# Fitting a minibinder to a hydrolase surface

The binder in this study covered a surface formed by two helices, a short stretch of strand and the neighboring loops, where hydrophobic side chains lay beside polar and acidic ones. The target was a hydrolase from Lentisphaerae bacterium ADurb.Bin242, possibly a single domain of it.

Target sequence: MIIAVDFDNTIARTTFPEIHDEIAGAVAALSRFQNAGHTVILWTCREGKCLDEAILWLAGRGFTPDCVNCNSEKQIAEWGTDPRKIGADVYIDDRNALCEINWKRIEEFVNRKAVVSNE

Starting minibinder, 93 residues: MSEEYAELLRELLRDRGREERVISLFRRYLREFLRGGDKVGVYLILFVLANNGSESVYDEIEEMIEEALSENPDEDLRELRRKLRRIRRRRRR

In silico complex, binder last:
Amino acid sequence: MIIAVDFDNTIARTTFPEIHDEIAGAVAALSRFQNAGHTVILWTCREGKCLDEAILWLAGRGFTPDCVNCNSEKQIAEWGTDPRKIGADVYIDDRNALCEINWKRIEEFVNRKAVVSNE
Amino acid sequence: MSEEYAELLRELLRDRGREERVISLFRRYLREFLRGGDKVGVYLILFVLANNGSESVYDEIEEMIEEALSENPDEDLRELRRKLRRIRRRRRR
Repeated sequence: MIIAVDFDNTIARTTFPEIHDEIAGAVAALSRFQNAGHTVILWTCREGKCLDEAILWLAGRGFTPDCVNCNSEKQIAEWGTDPRKIGADVYIDDRNALCEINWKRIEEFVNRKAVVSNE
Repeated sequence: MSEEYAELLRELLRDRGREERVISLFRRYLREFLRGGDKVGVYLILFVLANNGSESVYDEIEEMIEEALSENPDEDLRELRRKLRRIRRRRRR
């Protein structure tokens, strides 16, 4: 599956542009998604130096996203186009309606959805 | 986070003919990782390799990780190898 994830107040608590603590379990869950064969797209409003700092912050925690603010090459090839919207099977963002960020529950959802998709 | 890492990240993502530099930097950053557990440099290079890299660069870097593992088995180092191998698989398409 393709998973699009925001950075600010989704992976890390932030007071933009300042990065505070990791939201509990975020990086470990994202790493397990990658290890399970999922594509993880970092989809963030951060740009320039602020984006570099988020990428380096993740690197310091042993995580590198597969794509940043872009569709995966596989998906572009399948569509024959590269729309502005990031196409994903799952969108993880603290601004999603009816959503509270809880990485344990998020991981359970992704794992359940992956099983259904592979059947 | 060091400003020098951010500048280096942008340079490496733009410059395509610098395989020896990437290998040399990874060797240095791997020593930092092994000495004090600093992950920034090695994972910066992995991010660059996810966007730009060749089989010869991947081979060299994986050999460095394998050698380090043979001398000092470590779960963080195994995770780094796993991440590199995943990047290699995805780049082949």

Every structure and binding outcome described here was computed rather than measured.

Three binder helices met the target. Helix 1 lay against target D52 and L56, helix 3 covered a patch between I55 and V68, and helix 5 reached S31, Q34, T39 and D66. Each round added mutations to the running best, initially the starting design. Mutations always refer to binder residues.

## Round 1: R90K/R93Q

In mutant R90K/R93Q, predicted target binding was preserved. Lysine at position 90, in helix 5, kept the hydrogen bond to target T39 and still touched D66, though without the salt bridge. Glutamine at the binder's end gave up a salt bridge to target E73. Neither bridge seemed essential, but the starting design remained the running best.

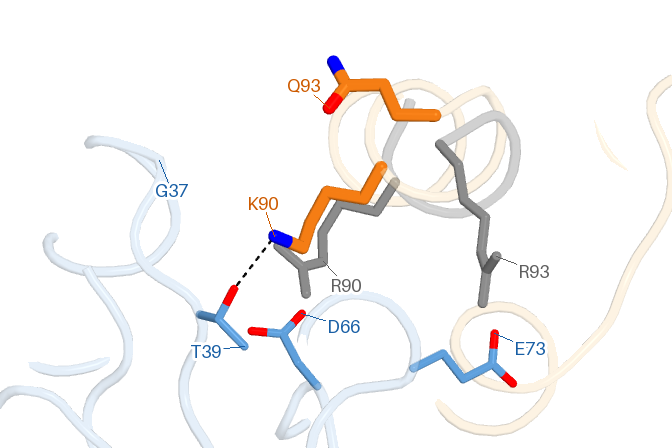
R90K/R93Q near target T39, D66 and E73, with old side chains in gray, new ones in orange and target residues in blue. Dashes in these pictures mark polar contacts in a single prediction; some don't hold up in repeat predictions, and the text doesn't count them.

## Round 2: A6K/R86S

The predicted consequence of A6K/R86S for complex formation was a loss. In helix 1, K6 extended alanine's contact with target D52 to L56 and formed a salt bridge with E53. In helix 5, R86 had hydrogen-bonded to the backbone of target Q34 and H38 and paired with D66, whereas the short serine only grazed Q34. Losing that network probably outweighed the new contacts.

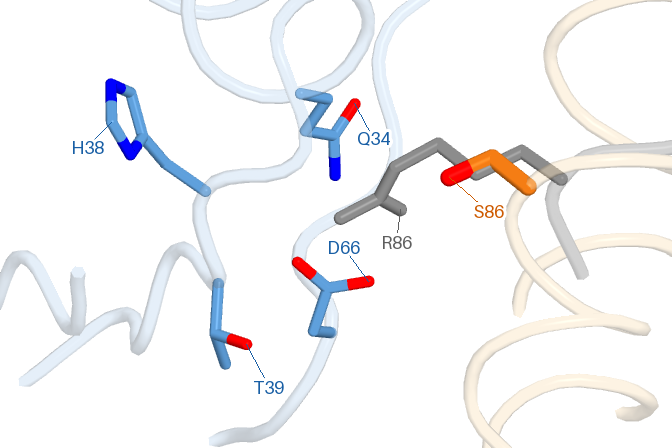
R86S beside target Q34, H38, T39 and D66.

## Round 3: R86T/R93Y

In the model, R86T/R93Y appeared to leave the binder worse at binding the target. Threonine, like serine, scarcely reached target Q34, and binder R90 lost its hydrogen bond to T39. Y93 found no lasting partner. Since the salt bridge at position 93 had been dispensable in round 1, position 86 was the likelier cause.

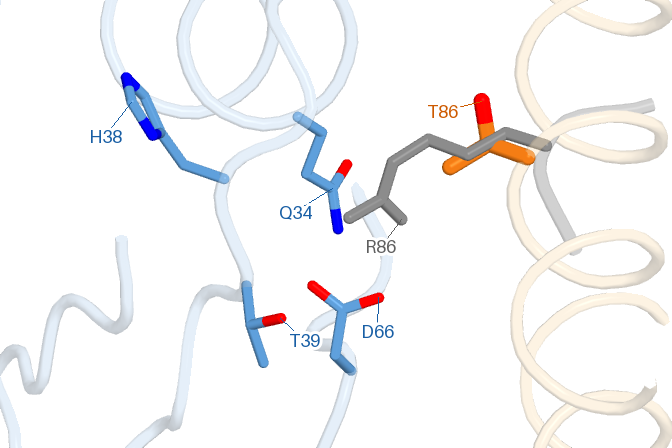
R86T with target Q34, H38, T39 and D66.

## Round 4: F47M/E79F

The prediction for F47M/E79F, in short, was much worse binding. The ring of F47, in helix 3, had rested on target I55, T64, P65 and V68, while E79, in helix 5, only brushed S31 and N35. The mutant could not be placed reliably on the target. A flexible methionine may have been a poor substitute for the broad, rigid ring.

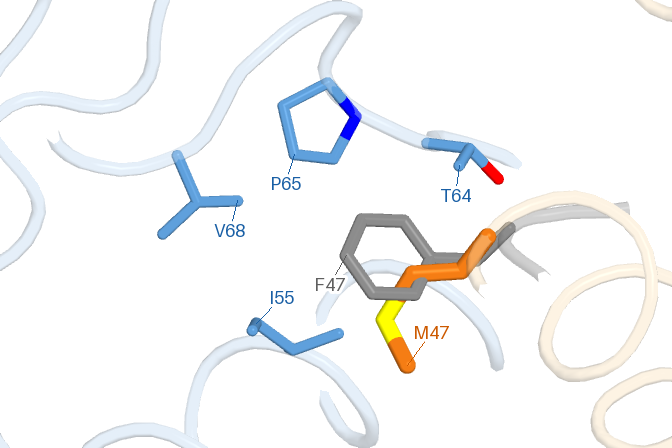
F47M and target I55, T64, P65 and V68.

## Round 5: L9F/F47I

In mutant L9F/F47I, predicted binding was greatly diminished. Again no dependable bound arrangement emerged. Binder L9, in helix 1, had lightly touched target D52 and I55, and a larger residue might have crowded them. However, this round and the last both removed the ring at position 47, suggesting that hydrophobicity without the aromatic shape was insufficient.

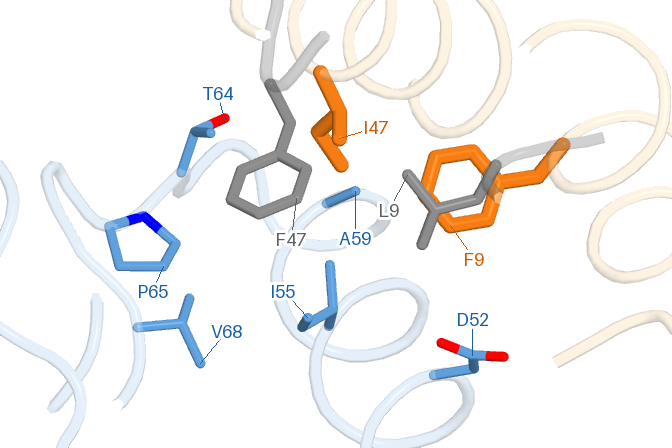
L9F/F47I with target D52, I55, T64, P65 and V68.

## Round 6: A6K/L44N

For A6K/L44N, the computed effect on complex formation was a large loss. The binder had no reliable placement, so new contacts could not be read. Because the K6 variant of round 2 had still docked, suspicion fell on L44N in helix 3. It put a polar amide where leucine had skimmed the hydrophobic target residues L56 and A59.

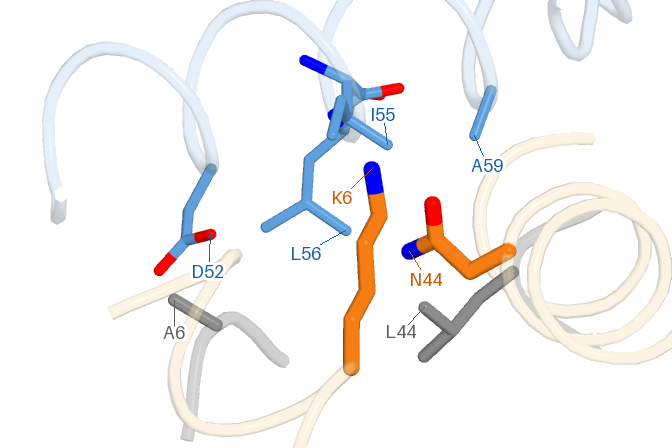
A6K/L44N laid onto the earlier design's pose, near target D52, I55, L56 and A59.

## Round 7: V40A/R82H

As modelled, V40A/R82H left the binder no better or worse at binding. In helix 3, alanine loosened valine's contact with target G60, and binder K39 also lost its packing there. In helix 5, H82 hydrogen-bonded to target N35, which arginine had hardly reached. The effects may have cancelled, and neither mutation was kept.

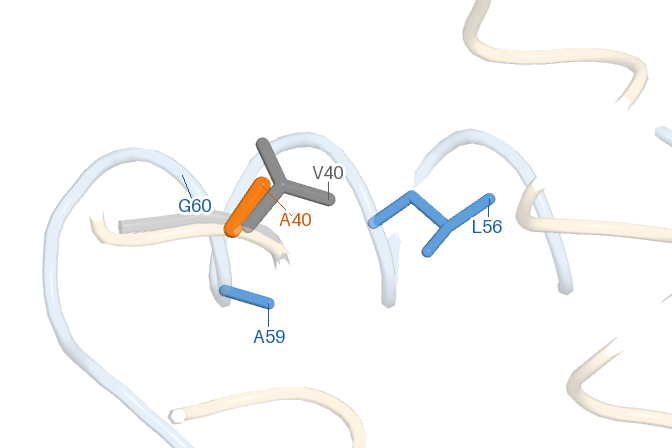
V40A opposite target L56, A59 and G60.

## Round 8: L44I/R86K

In brief, L44I/R86K was expected to bind worse. I44 settled more closely on target L56, but K86 turned to N35, abandoning arginine's contacts with Q34, H38 and D66. Positive charge alone therefore seemed inadequate at position 86. Arginine's branched guanidinium group can span more partners than lysine's single amine.

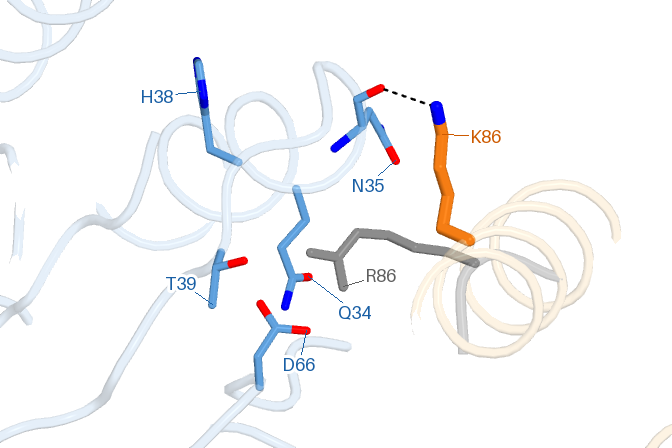
R86K among target Q34, N35, H38 and D66.

## Round 9: V40T/I87V

In mutant V40T/I87V, predicted binding was enhanced. T40 touched target L56, A59 and G60 only lightly, where valine had packed against G60, and position 87 in helix 5 made no stable target contact before or after. These local contacts did not explain the gain, although binder K83 acquired hydrogen bonds to target N35 and the S31 backbone. Both mutations entered the running best.

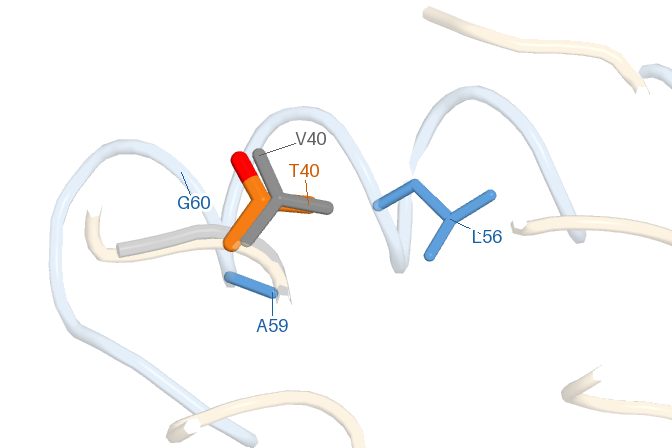
V40T beside target L56, A59 and G60.

## Round 10: L9E/Y43H

L9E/Y43H brought a predicted loss in complex formation. E9 replaced a lightly touching leucine with a negative charge near target D52, inviting repulsion. In helix 3, the smaller H43 kept tyrosine's contacts with target A59 and G62 but not T64. Binder E79 and K83 also lost hydrogen bonds, and either mutation could have been responsible.

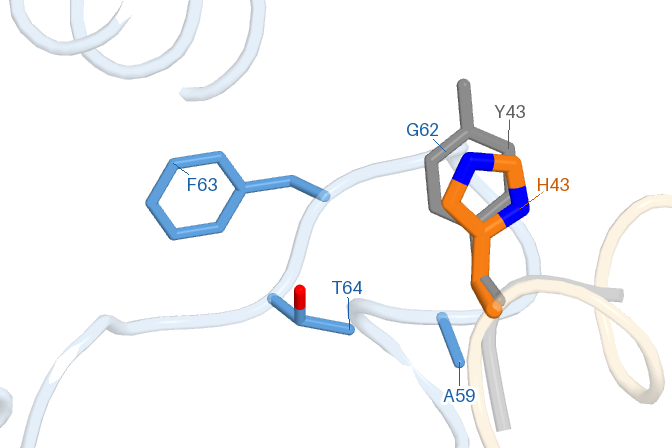
Y43H with target A59, G62, F63 and T64.

## Round 11: T40S/E79L

In the model, T40S/E79L appeared to weaken binding. Serine lost threonine's slight contact with target L56. Binder E79 donated no bulk to that patch but, in the running best, hydrogen-bonded to target N35, which leucine could not do. Nearby K83 lost its bonds to target Q34 and the S31 backbone, so a disturbed polar network was a plausible cause.

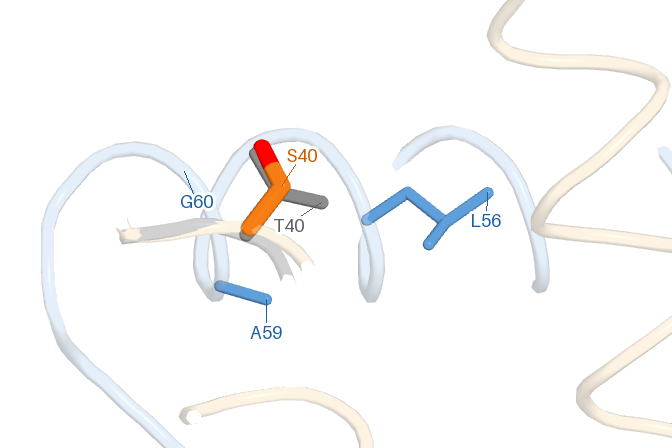
T40S near target L56, A59 and G60.

## Round 12: S2D/R90V

The short prediction for S2D/R90V was much worse binding. No trustworthy complex was obtained. Unlike the lysine of round 1, valine offered neither a side-chain hydrogen bond for target T39 nor a positive charge for D66. That may explain the result, though S2D also added an acid at the binder's N-terminus, where serine had grazed target L56.

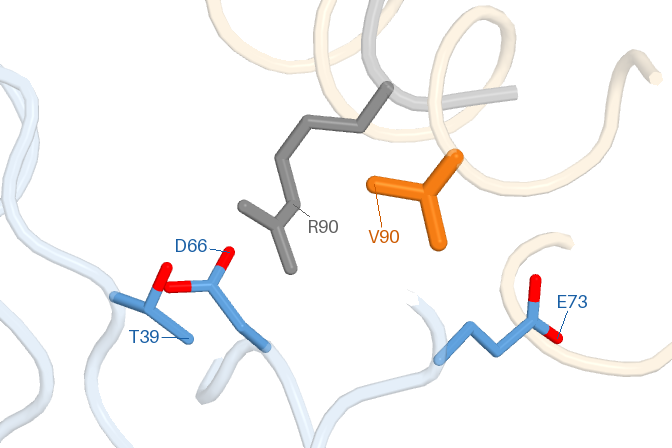
R90V and target T39, D66 and E73.

## Round 13: E7R/L44M

Mutant E7R/L44M showed enhanced binding in the prediction. M44 lay against target L56, which leucine had only skimmed, and binder L9 now packed against D52 and L56. Position 7, in helix 1, had no steady target contact in either form. Flexible methionine plausibly tightened the hydrophobic cluster, although an indirect effect of E7R could not be excluded. Both were carried forward.

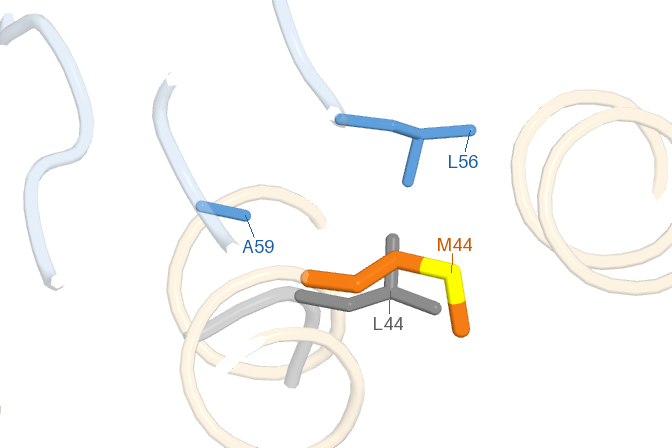
L44M beside target L56 and A59.

## Round 14: M1Y/K83H

The computed consequence of M1Y/K83H was a large loss in complex formation. K83, in helix 5, had hydrogen-bonded to target S31, Q34 and N35, whereas the shorter histidine bonded only to T64. Y1 kept methionine's contact with target L56 but lost W57. Binder Y5 and L9 also lost packing, so the damage could have begun on either side of the interface.

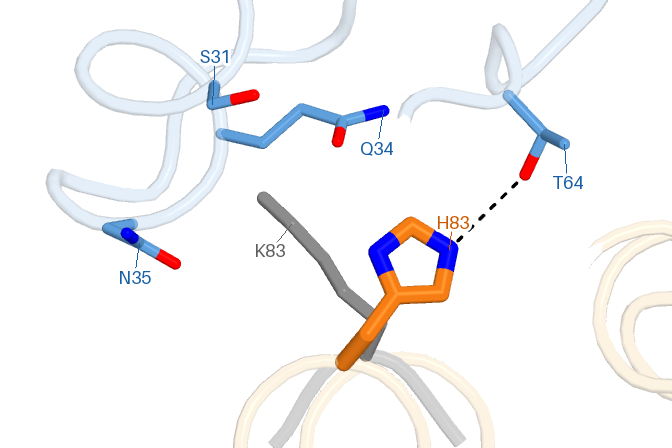
K83H with target S31, Q34, N35 and T64.

## Round 15: A6L/L84F

As modelled, A6L/L84F left the binder better at binding the target. Alanine had by now only brushed target D52 and L56, but leucine packed against both and reached K49 and E53. Position 84, in helix 5, made no lasting target contact before or after. The added packing was the simplest explanation, though F84 might have acted within the binder. Both mutations joined the running best.

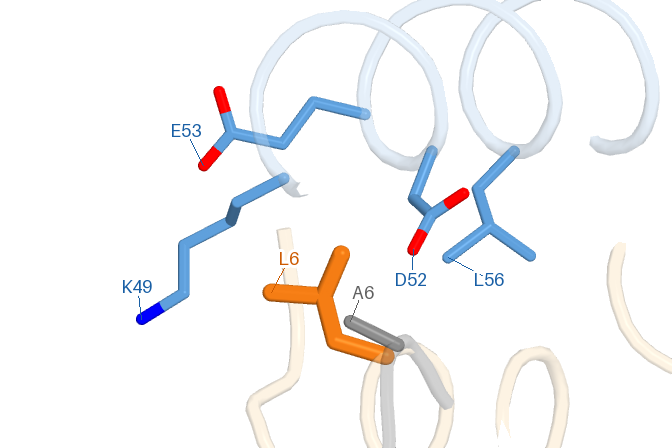
A6L facing target K49, D52, E53 and L56.

## Round 16: E79Q/R86L

In short, E79Q/R86L was predicted to bind worse. L86 still touched target Q34 but could form neither arginine's hydrogen bonds nor its salt bridge to D66. Q79 lost glutamate's bonds to target S31 and N35, and binder K83 gained contacts with T64. The result was consistent with every earlier replacement of R86, and the pair was not kept.

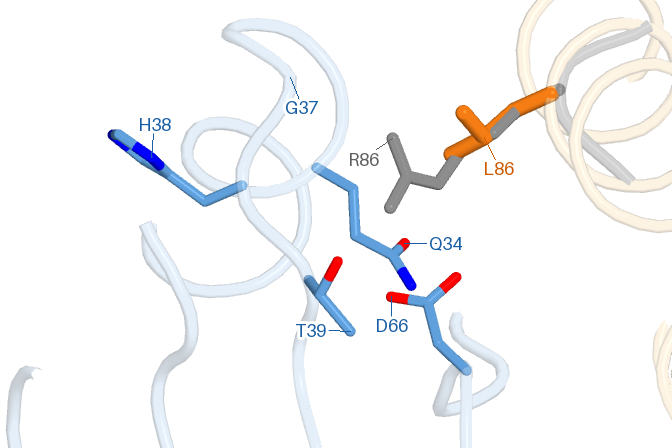
R86L near target Q34, H38, T39 and D66.

## What the target wants from a binder

The best design came from round 15 and carried A6L/E7R/V40T/L44M/L84F/I87V. Its modelled interface was confident, and its predicted binding was far better than that of the starting design.

Final sequence: MSEEYLRLLRELLRDRGREERVISLFRRYLREFLRGGDKTGVYMILFVLANNGSESVYDEIEEMIEEALSENPDEDLRELRRKFRRVRRRRRR

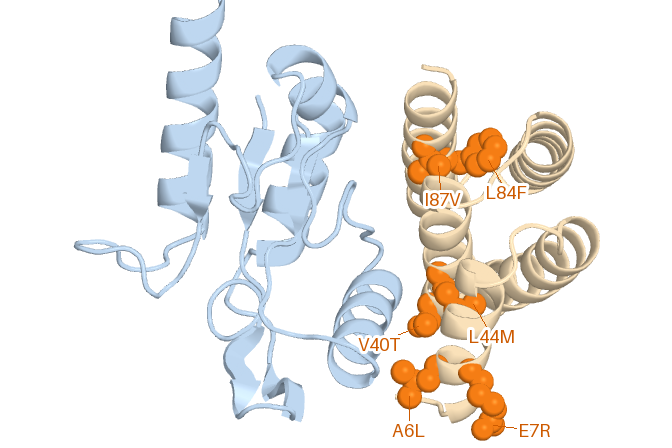
The final complex, with the target in pale blue, the binder in pale orange and side chains that differ from the start as orange spheres.

Because mutations came in pairs, preferences at single positions remain inferences. The predictions favored hydrophobic cover for target L56, supplied by binder Y5, L6, L9 and M44, with R10 pairing with the adjacent target D52. They also favored large aromatic rings at binder positions 43 and 47, over the target loop around T64.

On helix 5, the predictions favored long polar side chains: E79 and K83 for target S31 and N35, arginine at 86 for the Q34 and H38 backbone and D66, and arginine or lysine at 90 for T39. They disfavored designs that replaced binder F47, K83 or R86, placed valine at 90, put a polar residue at 44, or brought an acid at position 9 close to target D52.